# Fitting an antibody to a helical face of glutaredoxin-1

How can a binder cover a patch of small nonpolar side chains while satisfying the charges around it? Glutaredoxin-1 poses this problem on a largely helical surface, where alanines lie among lysines, an arginine, acidic residues and exposed rings. The binder is an antibody Fv with a heavy chain (HC) and a light chain (LC).

Target: MSAKTFVDGLLKSHKVVVFSKSYCPYCHKARAALESQNIKPGAMEWVEIDNRPDCSEIQDYLQSITGARSVPRVFINQKFFGGGDDTAAAAKNGKLAQLLKEAQAI

Starting design: VH: QITLKESGPTLVKPTQTLTLTCTFSGFSFSTGYTIHSWIRQPPGKALEWLASIDKYDKKLNNPSLKSRLTVTKDTSKNQVVLTMTNMDPVDTATYYCARSTPSPDFFLTLDIWGQGTLVTVSS VL: DIQMTQSPSSLSTSVGDRVTITCRASQDIDDFLAWYQQKPGKAPKLLIYAASSLQSGVASRFSGSGSGTDFTFTISSLQPEDVATYFCQQDFSYPLTFGQGTKLEIK

Predicted complex (target, then binder):
């Protein structure tokens, strides 16, 4: 399965998708922000890519669609939202709750 | 009121396996996203992080000790358990369990600590 | 591993004095830094998180500042109950690491 097919399939099937690495501090920052929002069961797919044999290919595809290889890459309603700092800031100012409500993820 | 309490043996012989249990109350794995950590402090020395576990069973071990460490949880009992093999006198320390409640501002800042339990390793 | 170096290792000063303790990280840790107070025989108590944010219930005489590699912890006016050892901790990357501590005493 290509990285494109894998990523696009997840984006189509979940309201919120996060591509992450296990030891990334900014990924943990994004997780804390999202976990504070009472997301509906099954609405968020959290993908740890660092143990996958196709990790680099996934990061290459993410760079092509978001502009960066860095994690986290947070998608809401099939659209790239931001990284860890973006997600944390949006949790504080209420924007994250607004976007999640619009996506019917909360 | 949120509390954490360490329990287990206070005296262990070299080569034996240490098992410590952290029992917590006032919250559970189902009431929010929390991360539970084990930290030790040898007498008069700096704190050393050992291992962490979250509600999704994501486990992280200190690389310098990871072959010796196992962290598990029992959600029905509100417990986190540390197992440390092949104990040595240099492992003599106070062992703490602690909790973080991650927020947009921080991740593994430890906001609630247990009282600690001194484990002495000697023949 | 990220090394956390505190200075000074010990400090003796008078009630009412301003106390300053520094912590240096061996690499850029943004603001992923916490300060703890530990009294003899007790567990550490969280005072400051995210380099400068005061934990709920902590006295306003405690403060923190800095980002990147250089961080400062301040007690604006030392009180008798502040006799303790103070530690910094980074939560930027695993393994989580702590400074060696600064023992604070009153003259």
């Amino acid at each position: 399965m290509s990285a494109k097919t894998f990523v696009d399939g997840l984006l189509k099937s979940h309201k919120v998708v996060v591509f992450s690495k296990s030891y990334c501090p900014y990924c943990h920052k994004a997780r804390a922000a999202l976990e504070s929002q009472n997301i509906k069961p099954g609405a968020m797919e959290w993908v740890e890519i660092d143990n996958r044999p196709d990790c680099s290919e996934i990061q290459d595809y993410l760079q092509s669609i978001t502009g960066a290889r860095s994690v986290p890459r947070v998608f809401i309603n099939q659209k790239f939202f931001g990284g860890g700092d973006d997600t944390a800031a949006a949790a504080k100012n209420g924007k994250l709750a607004q976007l999640l409500k619009e996506a019917q993820a909360i | 009121q949120i509390t954490l309490k360490e329990s287990g043996p206070t005296l262990v012989k070299p080569t034996q396996t240490l098992t410590l249990t952290c029992t917590f109350s006032g919250f559970s794995f189902s009431t929010g996203y929390t991360i539970h950590s084990w930290i030790r402090q040898p007498p008069g020395k700096a704190l050393e992080w050992l291992a962490s576990i979250d509600k999704y069973d994501k486990k992280l071990n200190n690389p310098s000790l990871k072959s010796r460490l196992t962290v598990t949880k029992d959600t029905s009992k509100n417990q986190v358990v540390l197992t440390m093999t092949n104990m040595d006198p240099v492992d003599t320390a106070t062992y703490y369990c602690a909790r973080s409640t991650p927020s947009p501002d921080f991740f593994l800042t430890l906001d609630i600590w247990g009282q600690g339990t001194l484990v002495t390793v000697s023949s | 591993d990220i090394q956390m170096t505190q200075s000074p290792s010990s400090l003796s000063t008078s009630v009412g004095d301003r106390v300053t303790i520094t912590c240096r990280a061996s690499q850029d840790i943004d603001d992923f830094l916490a300060w703890y107070q530990q009294k003899p025989g007790k567990a550490p108590k969280l005072l400051i998180y995210a380099a400068s944010s005061l934990q709920s219930g902590v006295a306003s005489r405690f403060s923190g500042s800095g980002s990147g590699t250089d961080f400062t912890f301040t007690i604006s006016s030392l009180q008798p109950e502040d006799v303790a050892t103070y530690f910094c901790q980074q939560d930027f990357s695993y393994p989580l690491t702590f400074g060696q501590g600064t023992k604070l005493e009153i003259k």

Antibody residues carry HC or LC, and residues without a prefix belong to the target. Numbering is sequential along each chain. Every structure here is computed, and every outcome is a prediction from the modeled interface, not a measurement.

## Round 1: HC p.Tyr33Lys and HC p.Lys58Glu

This pair is predicted to bind more weakly than the start. HC Tyr33 in CDR-H1 originally lies against Arg31 and Glu35, while HC Lys58 in CDR-H2 touches Ser22 and forms a salt bridge with Glu48. The variant cannot be placed reliably, but losing a ring or bringing an acid near Glu48 could each be costly.

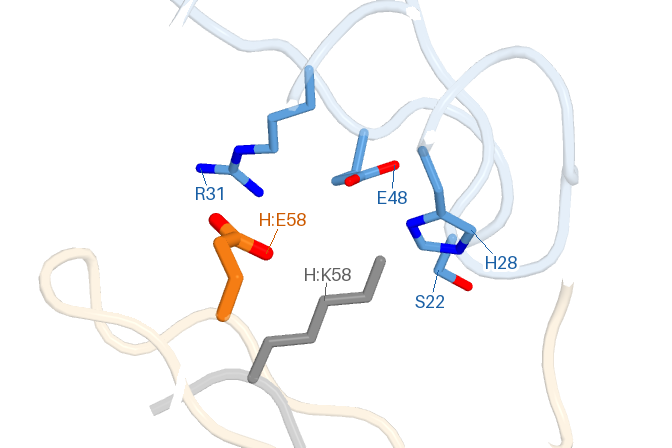
HC p.Lys58Glu, with the old side chain gray, the new one orange, and target Ser22, His28, Arg31 and Glu48 blue. In every panel, a dashed line is a polar contact in that particular model; only those that persist from model to model count as bonds in the text.

## Round 2: HC p.Leu60Val

Predicted binding is reduced. HC Leu60 in CDR-H2 rests on Tyr23, in a target loop. Valine is one carbon shorter and may fall short of that ring, although no dependable model is available to confirm this.

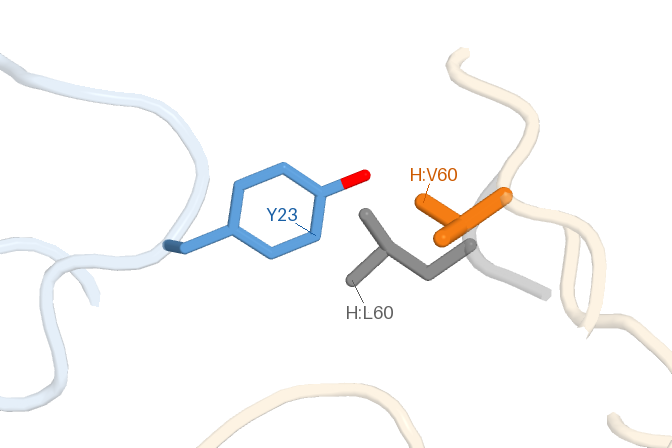
HC p.Leu60Val beside target Tyr23.

## Round 3: HC p.Pro102Gly and HC p.Asp105Gly

The calculation disfavors the two glycines. In CDR-H3, HC Pro102 covers Ala32 and HC Asp105 pairs with Lys92. The variant's position is uncertain. Removing both side chains probably sacrifices these contacts and loosens the loop, but the two costs cannot be separated.

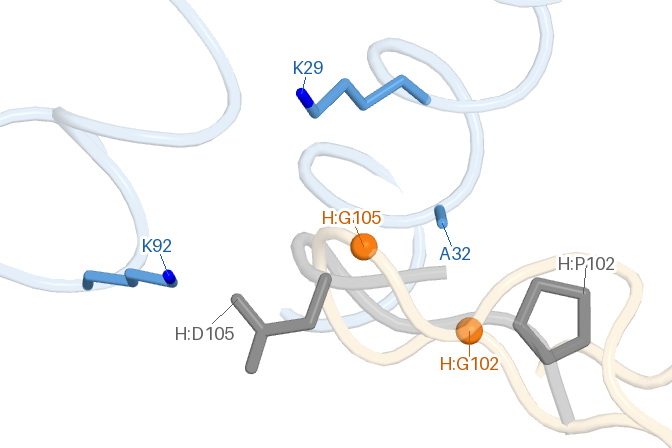
HC p.Pro102Gly and HC p.Asp105Gly with target Lys29, Ala32 and Lys92.

## Round 4: HC p.Pro104Glu

Glutamate brings a large predicted loss, so the start remains the best design so far. HC Pro104 sits against Ala33, Ala88 and Lys92. No trustworthy arrangement emerges for the variant. An acid might pair with the lysine, but burying charge beside two alanines and giving up proline's rigidity plausibly cost more.

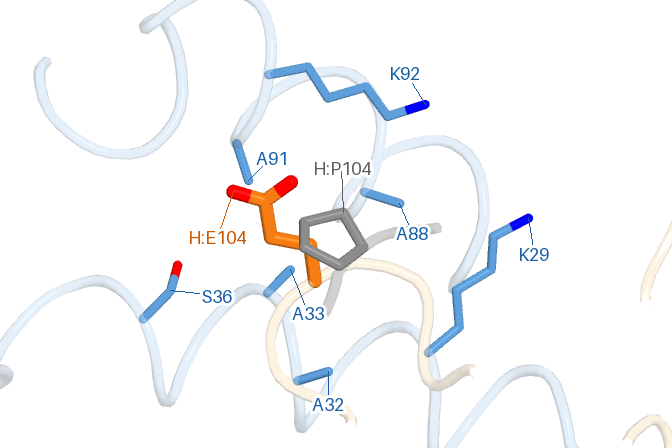
HC p.Pro104Glu laid onto the earlier design's pose, with target residues including Ala33, Ala88 and Lys92.

## Round 5: HC p.His36Asp and HC p.Leu60Phe

This variant is predicted to bind far more tightly, and both changes are carried forward. HC Phe60 keeps the Tyr23 contact, now ring against ring, while HC position 36 has no stable target contact before or after.

Elsewhere, HC Lys55 gains a salt bridge with Glu35, HC Phe106 settles onto Ala32 and Ala33, and HC Phe107 leaves His28. The benefit may come from this wider adjustment, and neither change can take the credit alone.

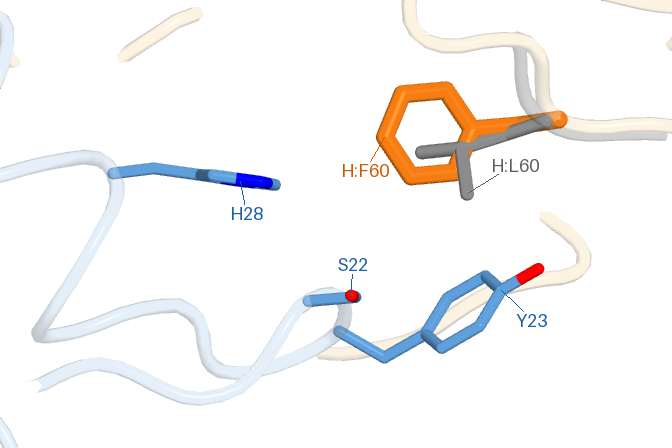
HC p.Leu60Phe with target Ser22, Tyr23 and His28.

## Round 6: HC p.Lys58Ser and HC p.Phe107Tyr

Together these changes are predicted to diminish binding sharply. In the best design so far, HC Lys58 only grazes Ser22, and HC Phe107 in CDR-H3 lies along Lys29. One change removes a positive charge and the other adds a hydroxyl. With the new geometry unresolved, the contacts do not explain the loss.

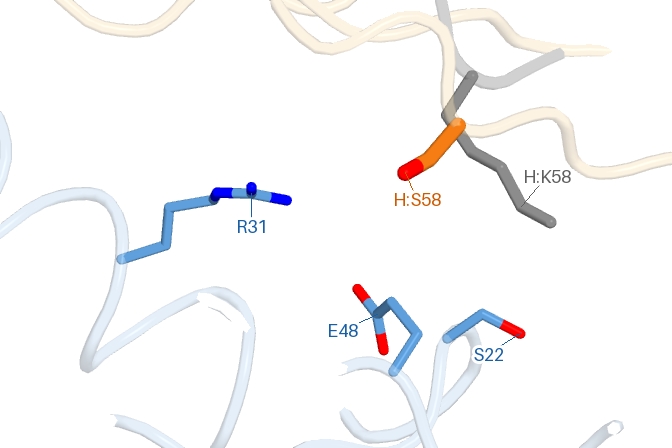
HC p.Lys58Ser with target Ser22, Arg31 and Glu48.

## Round 7: HC p.Lys59Met and HC p.Phe107Tyr

The pair is strongly disfavored by the calculation. Beforehand, HC Lys59 makes marginal contact with Tyr23 and HC Phe107 leans on Lys29; afterward, the complex cannot be modeled with confidence. Rounds 6 and 7 share the tyrosine, but each also removes a CDR-H2 lysine, so the cause remains ambiguous.

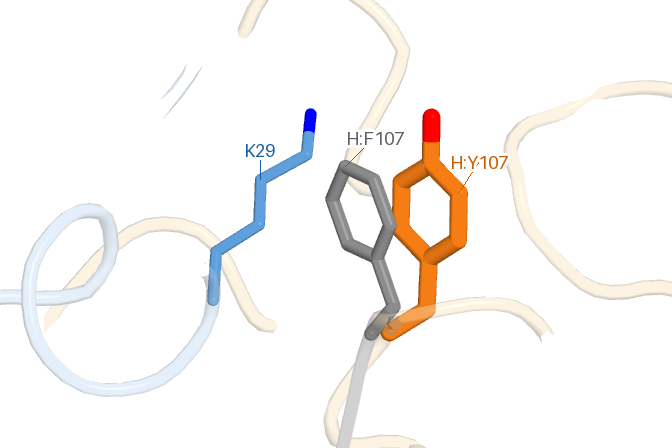
HC p.Phe107Tyr beside target Lys29.

## Round 8: HC p.Lys55Arg and LC p.Phe32Tyr

Predicted binding is greatly reduced. HC Lys55 pairs with Glu35, and LC Phe32 in CDR-L1 covers Pro25 and Tyr26. Both substitutions are conservative, yet a bulkier charged group or a hydroxyl at a nonpolar contact might fit poorly. The variant's placement is too doubtful to distinguish these possibilities.

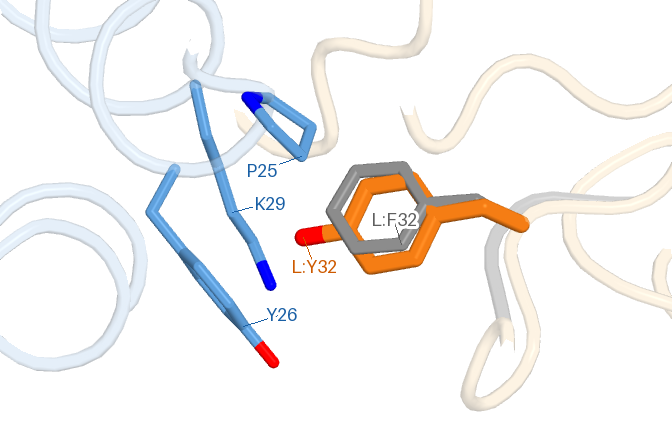
LC p.Phe32Tyr with target Pro25, Tyr26 and Lys29.

## Round 9: LC p.Leu96Lys

Lysine yields a large predicted gain and joins the best design so far. Neither side chain at this CDR-L3 position touches the target consistently, but HC Phe60 now also reaches His28. The effect therefore appears indirect, perhaps arising from how the loops of the two chains sit together.

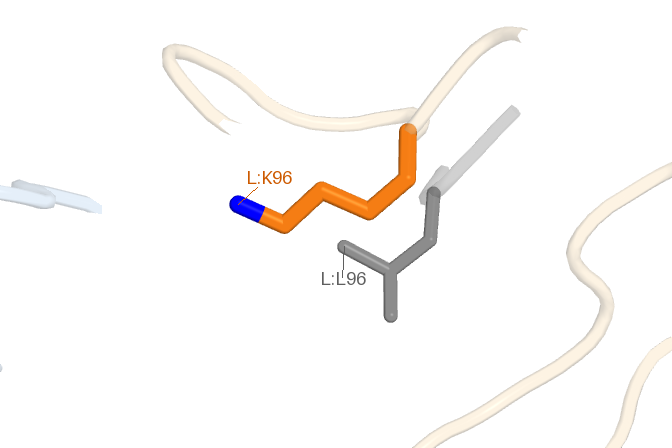
LC p.Leu96Lys, with no target residue close enough to draw.

## Round 10: HC p.Tyr56Ile and HC p.Asp105Tyr

The resulting antibody is predicted to bind much more weakly. HC Tyr56 in CDR-H2 lies across Arg31 and Glu35 and hydrogen-bonds to the latter, whereas isoleucine merely brushes Arg31. HC Tyr105 still touches Lys92 but cannot form aspartate's salt bridge.

HC Lys55 also loses Glu35, and HC Phe60 loses His28. A regained bridge between HC Lys58 and Glu48 apparently fails to compensate.

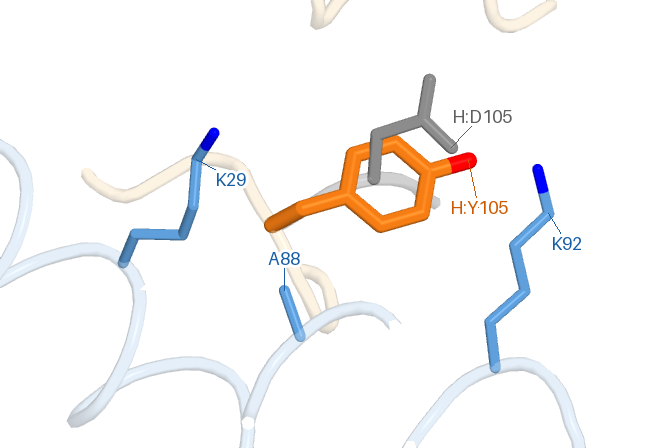
HC p.Asp105Tyr with target Lys29, Ala88 and Lys92.

## Round 11: HC p.Asp105Gln and HC p.Phe106Asn

A large predicted loss follows. HC Phe106 spans Ala32, Ala33, Ala88, Ala91 and Lys92, a surface whose small methyl groups leave room for a broad nonpolar ring. Asparagine holds no lasting contact there. Neutral HC Gln105 also reduces the Lys92 salt bridge to a glancing touch, so both changes may contribute.

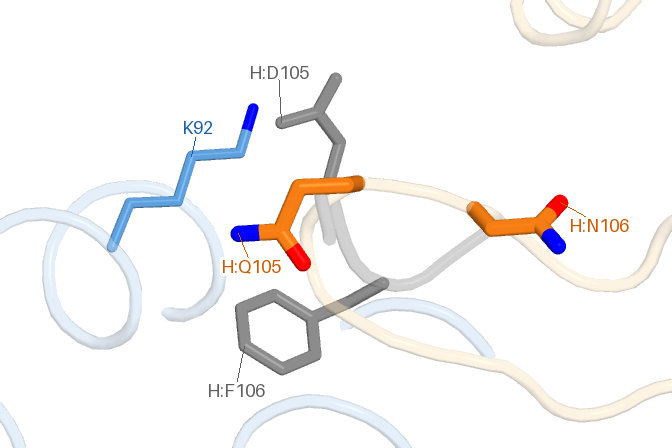
HC p.Phe106Asn and HC p.Asp105Gln near target Lys92, with the old binder laid onto the new pose.

## Round 12: HC p.Asn61Leu and HC p.Phe106Val

The calculation heavily disfavors this combination. HC Leu61 loses asparagine's faint contact with Tyr23, and HC Val106 no longer engages the alanine patch. Read alongside round 11, this suggests that HC position 106 needs reach as well as hydrophobicity, although neither round isolates it.

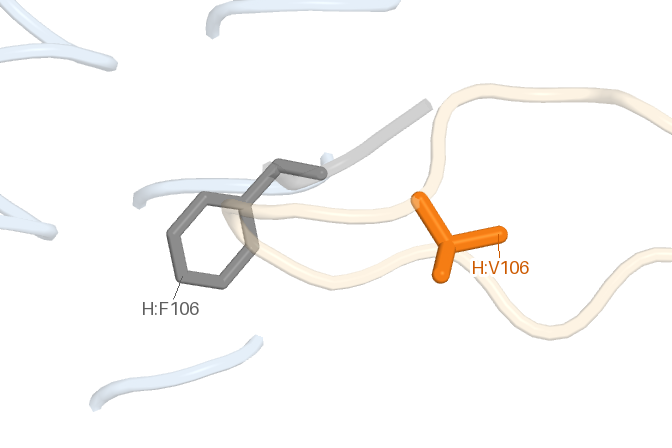
HC p.Phe106Val, with the old binder laid onto the new pose and no target residue near enough to draw.

## Round 13: LC p.Asp91Arg

Predicted binding is essentially unchanged, and the change is not kept. Aspartate and arginine both just skim Pro25. Tolerance of a charge reversal suggests that this CDR-L3 position has no important charged partner on the target.

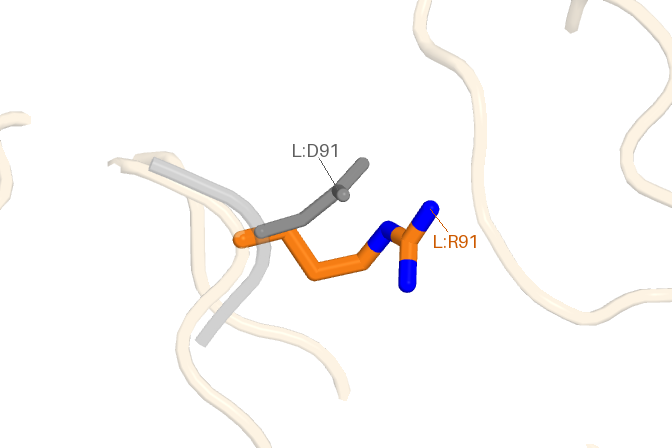
LC p.Asp91Arg, with no target residue within drawing range.

## Round 14: HC p.Phe60Ile and LC p.Tyr94Ile

This variant is predicted to bind about as tightly as the best design so far, which is retained. HC Phe60 touches Ser22, Tyr23 and His28, while isoleucine keeps only Ser22. In CDR-L3, LC Ile94 keeps tyrosine's contact with Tyr23 but loses His28.

LC Phe92 also leaves Pro25. A salt bridge from HC Lys58 to Glu48 and new packing of LC Phe32 against Lys29 may offset these losses. Neither replaced ring seems indispensable in this setting.

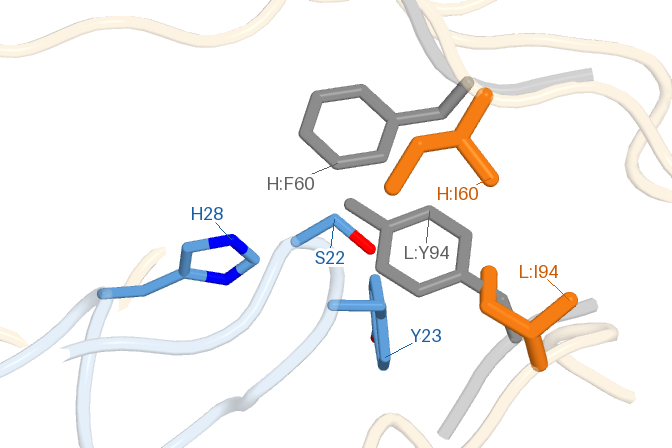
HC p.Phe60Ile and LC p.Tyr94Ile with target Ser22, Tyr23 and His28.

## Round 15: HC p.Ile35Thr and HC p.Tyr56Asp

These changes are predicted to diminish binding greatly. HC Thr35 loses isoleucine's slight contact with His28. HC Asp56 forms a salt bridge with Arg31, but gives up tyrosine's packing and its hydrogen bond to Glu35.

The antibody shifts, bringing HC Lys55 near the like charge of Arg31. HC Pro102 and HC Phe106 leave Ala32, and HC Phe60 leaves His28. A new backbone hydrogen bond between HC Tyr33 and Glu35 and contact between HC Pro104 and Lys29 seem insufficient in exchange.

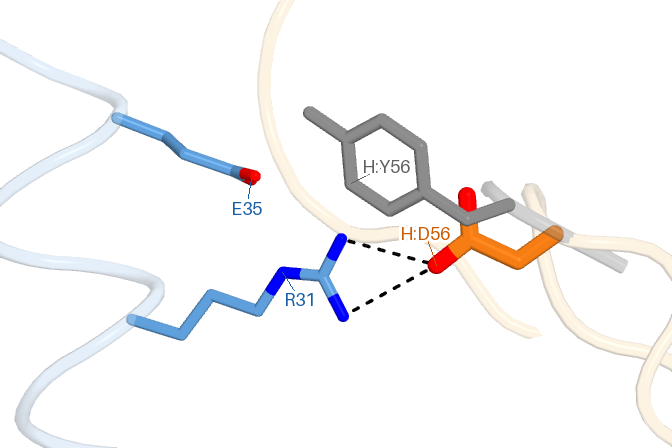
HC p.Tyr56Asp with target Arg31 and Glu35.

## Round 16: HC p.Phe107Tyr and LC p.Ser93Gly

Predicted binding is improved, and both changes are kept. HC Tyr107 preserves the packing against Lys29 and adds a hydrogen bond to it, a good match for lysine's nonpolar stem and polar tip. LC position 93 has no persistent target contact in either form, though glycine could alter the loop.

The same tyrosine appears in the losses of rounds 6 and 7, so its partner changes or the surrounding sequence probably matter.

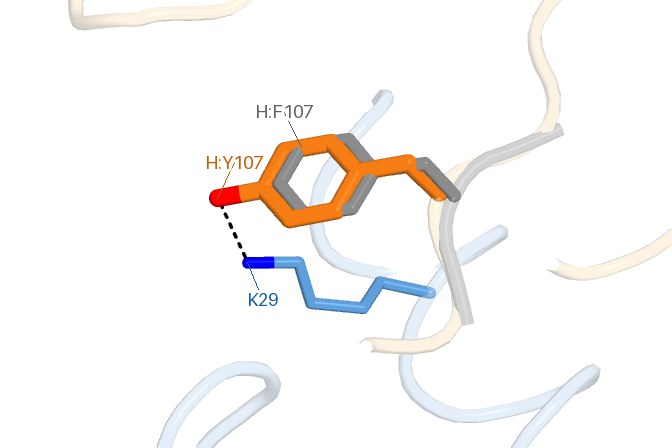
HC p.Phe107Tyr with target Lys29.

## Round 17: LC p.Ile29Val and LC p.Asp91Glu

The calculation finds little difference, and neither change is adopted. LC position 29 still lacks a regular target contact, and LC Glu91 skirts Pro25 as aspartate does. LC Phe92 loses its contact with Tyr26 at no evident net cost.

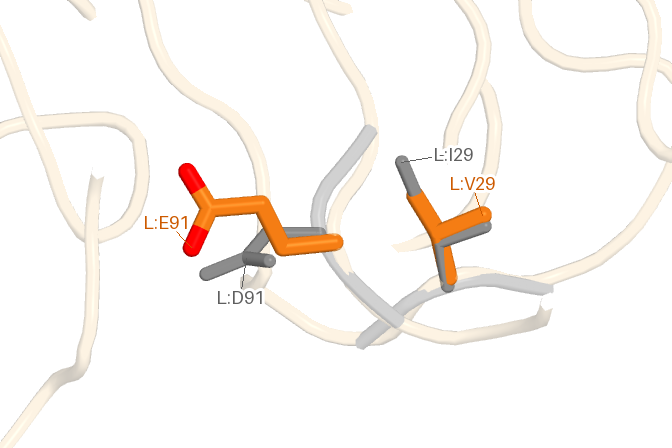
LC p.Asp91Glu and LC p.Ile29Val, with no target residue close enough to show.

## What the target wants from a binder

The best design overall comes from round 16. It carries HC p.His36Asp, HC p.Leu60Phe, HC p.Phe107Tyr, LC p.Ser93Gly and LC p.Leu96Lys. Its interface is modeled with confidence, and it is predicted to bind far more tightly than the start.

Final design: VH: QITLKESGPTLVKPTQTLTLTCTFSGFSFSTGYTIDSWIRQPPGKALEWLASIDKYDKKFNNPSLKSRLTVTKDTSKNQVVLTMTNMDPVDTATYYCARSTPSPDFYLTLDIWGQGTLVTVSS VL: DIQMTQSPSSLSTSVGDRVTITCRASQDIDDFLAWYQQKPGKAPKLLIYAASSLQSGVASRFSGSGSGTDFTFTISSLQPEDVATYFCQQDFGYPKTFGQGTKLEIK

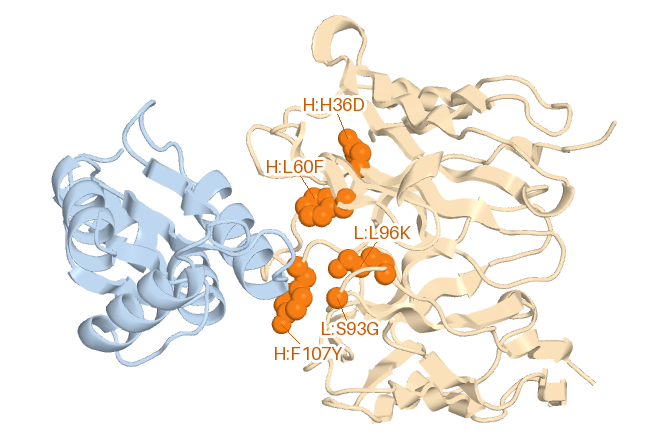
The whole final complex, with the target pale blue, the binder pale orange and side chains that differ from the start as orange spheres.

The predictions favor a large nonpolar ring at HC Phe106 over the alanine patch, with HC Pro102 alongside. Around it, they favor a matched partner for the charges: acidic HC Asp105 for Lys92, basic HC Lys55 for Glu35, and tyrosines that both pack and hydrogen-bond, HC Tyr56 for Glu35 and HC Tyr107 for Lys29. HC Tyr33 adds a ring across His28, Arg31 and Glu35.

LC Phe32 and LC Phe92 cover Pro25 and Tyr26. HC Phe60 and LC Tyr94 meet Tyr23 and His28, although a pair of isoleucines is tolerated. Away from direct contact, LC Lys96 is favored on its own, while HC Asp36 and LC Gly93 are supported only with their partner changes.

The predictions argue against glutamate at HC position 104 and valine at HC position 60. With less certainty, because the changes come in pairs, they also disfavor shrinking HC Tyr56 or HC Phe106, neutralizing HC Asp105, and replacing the CDR-H2 lysines at HC positions 55, 58 and 59.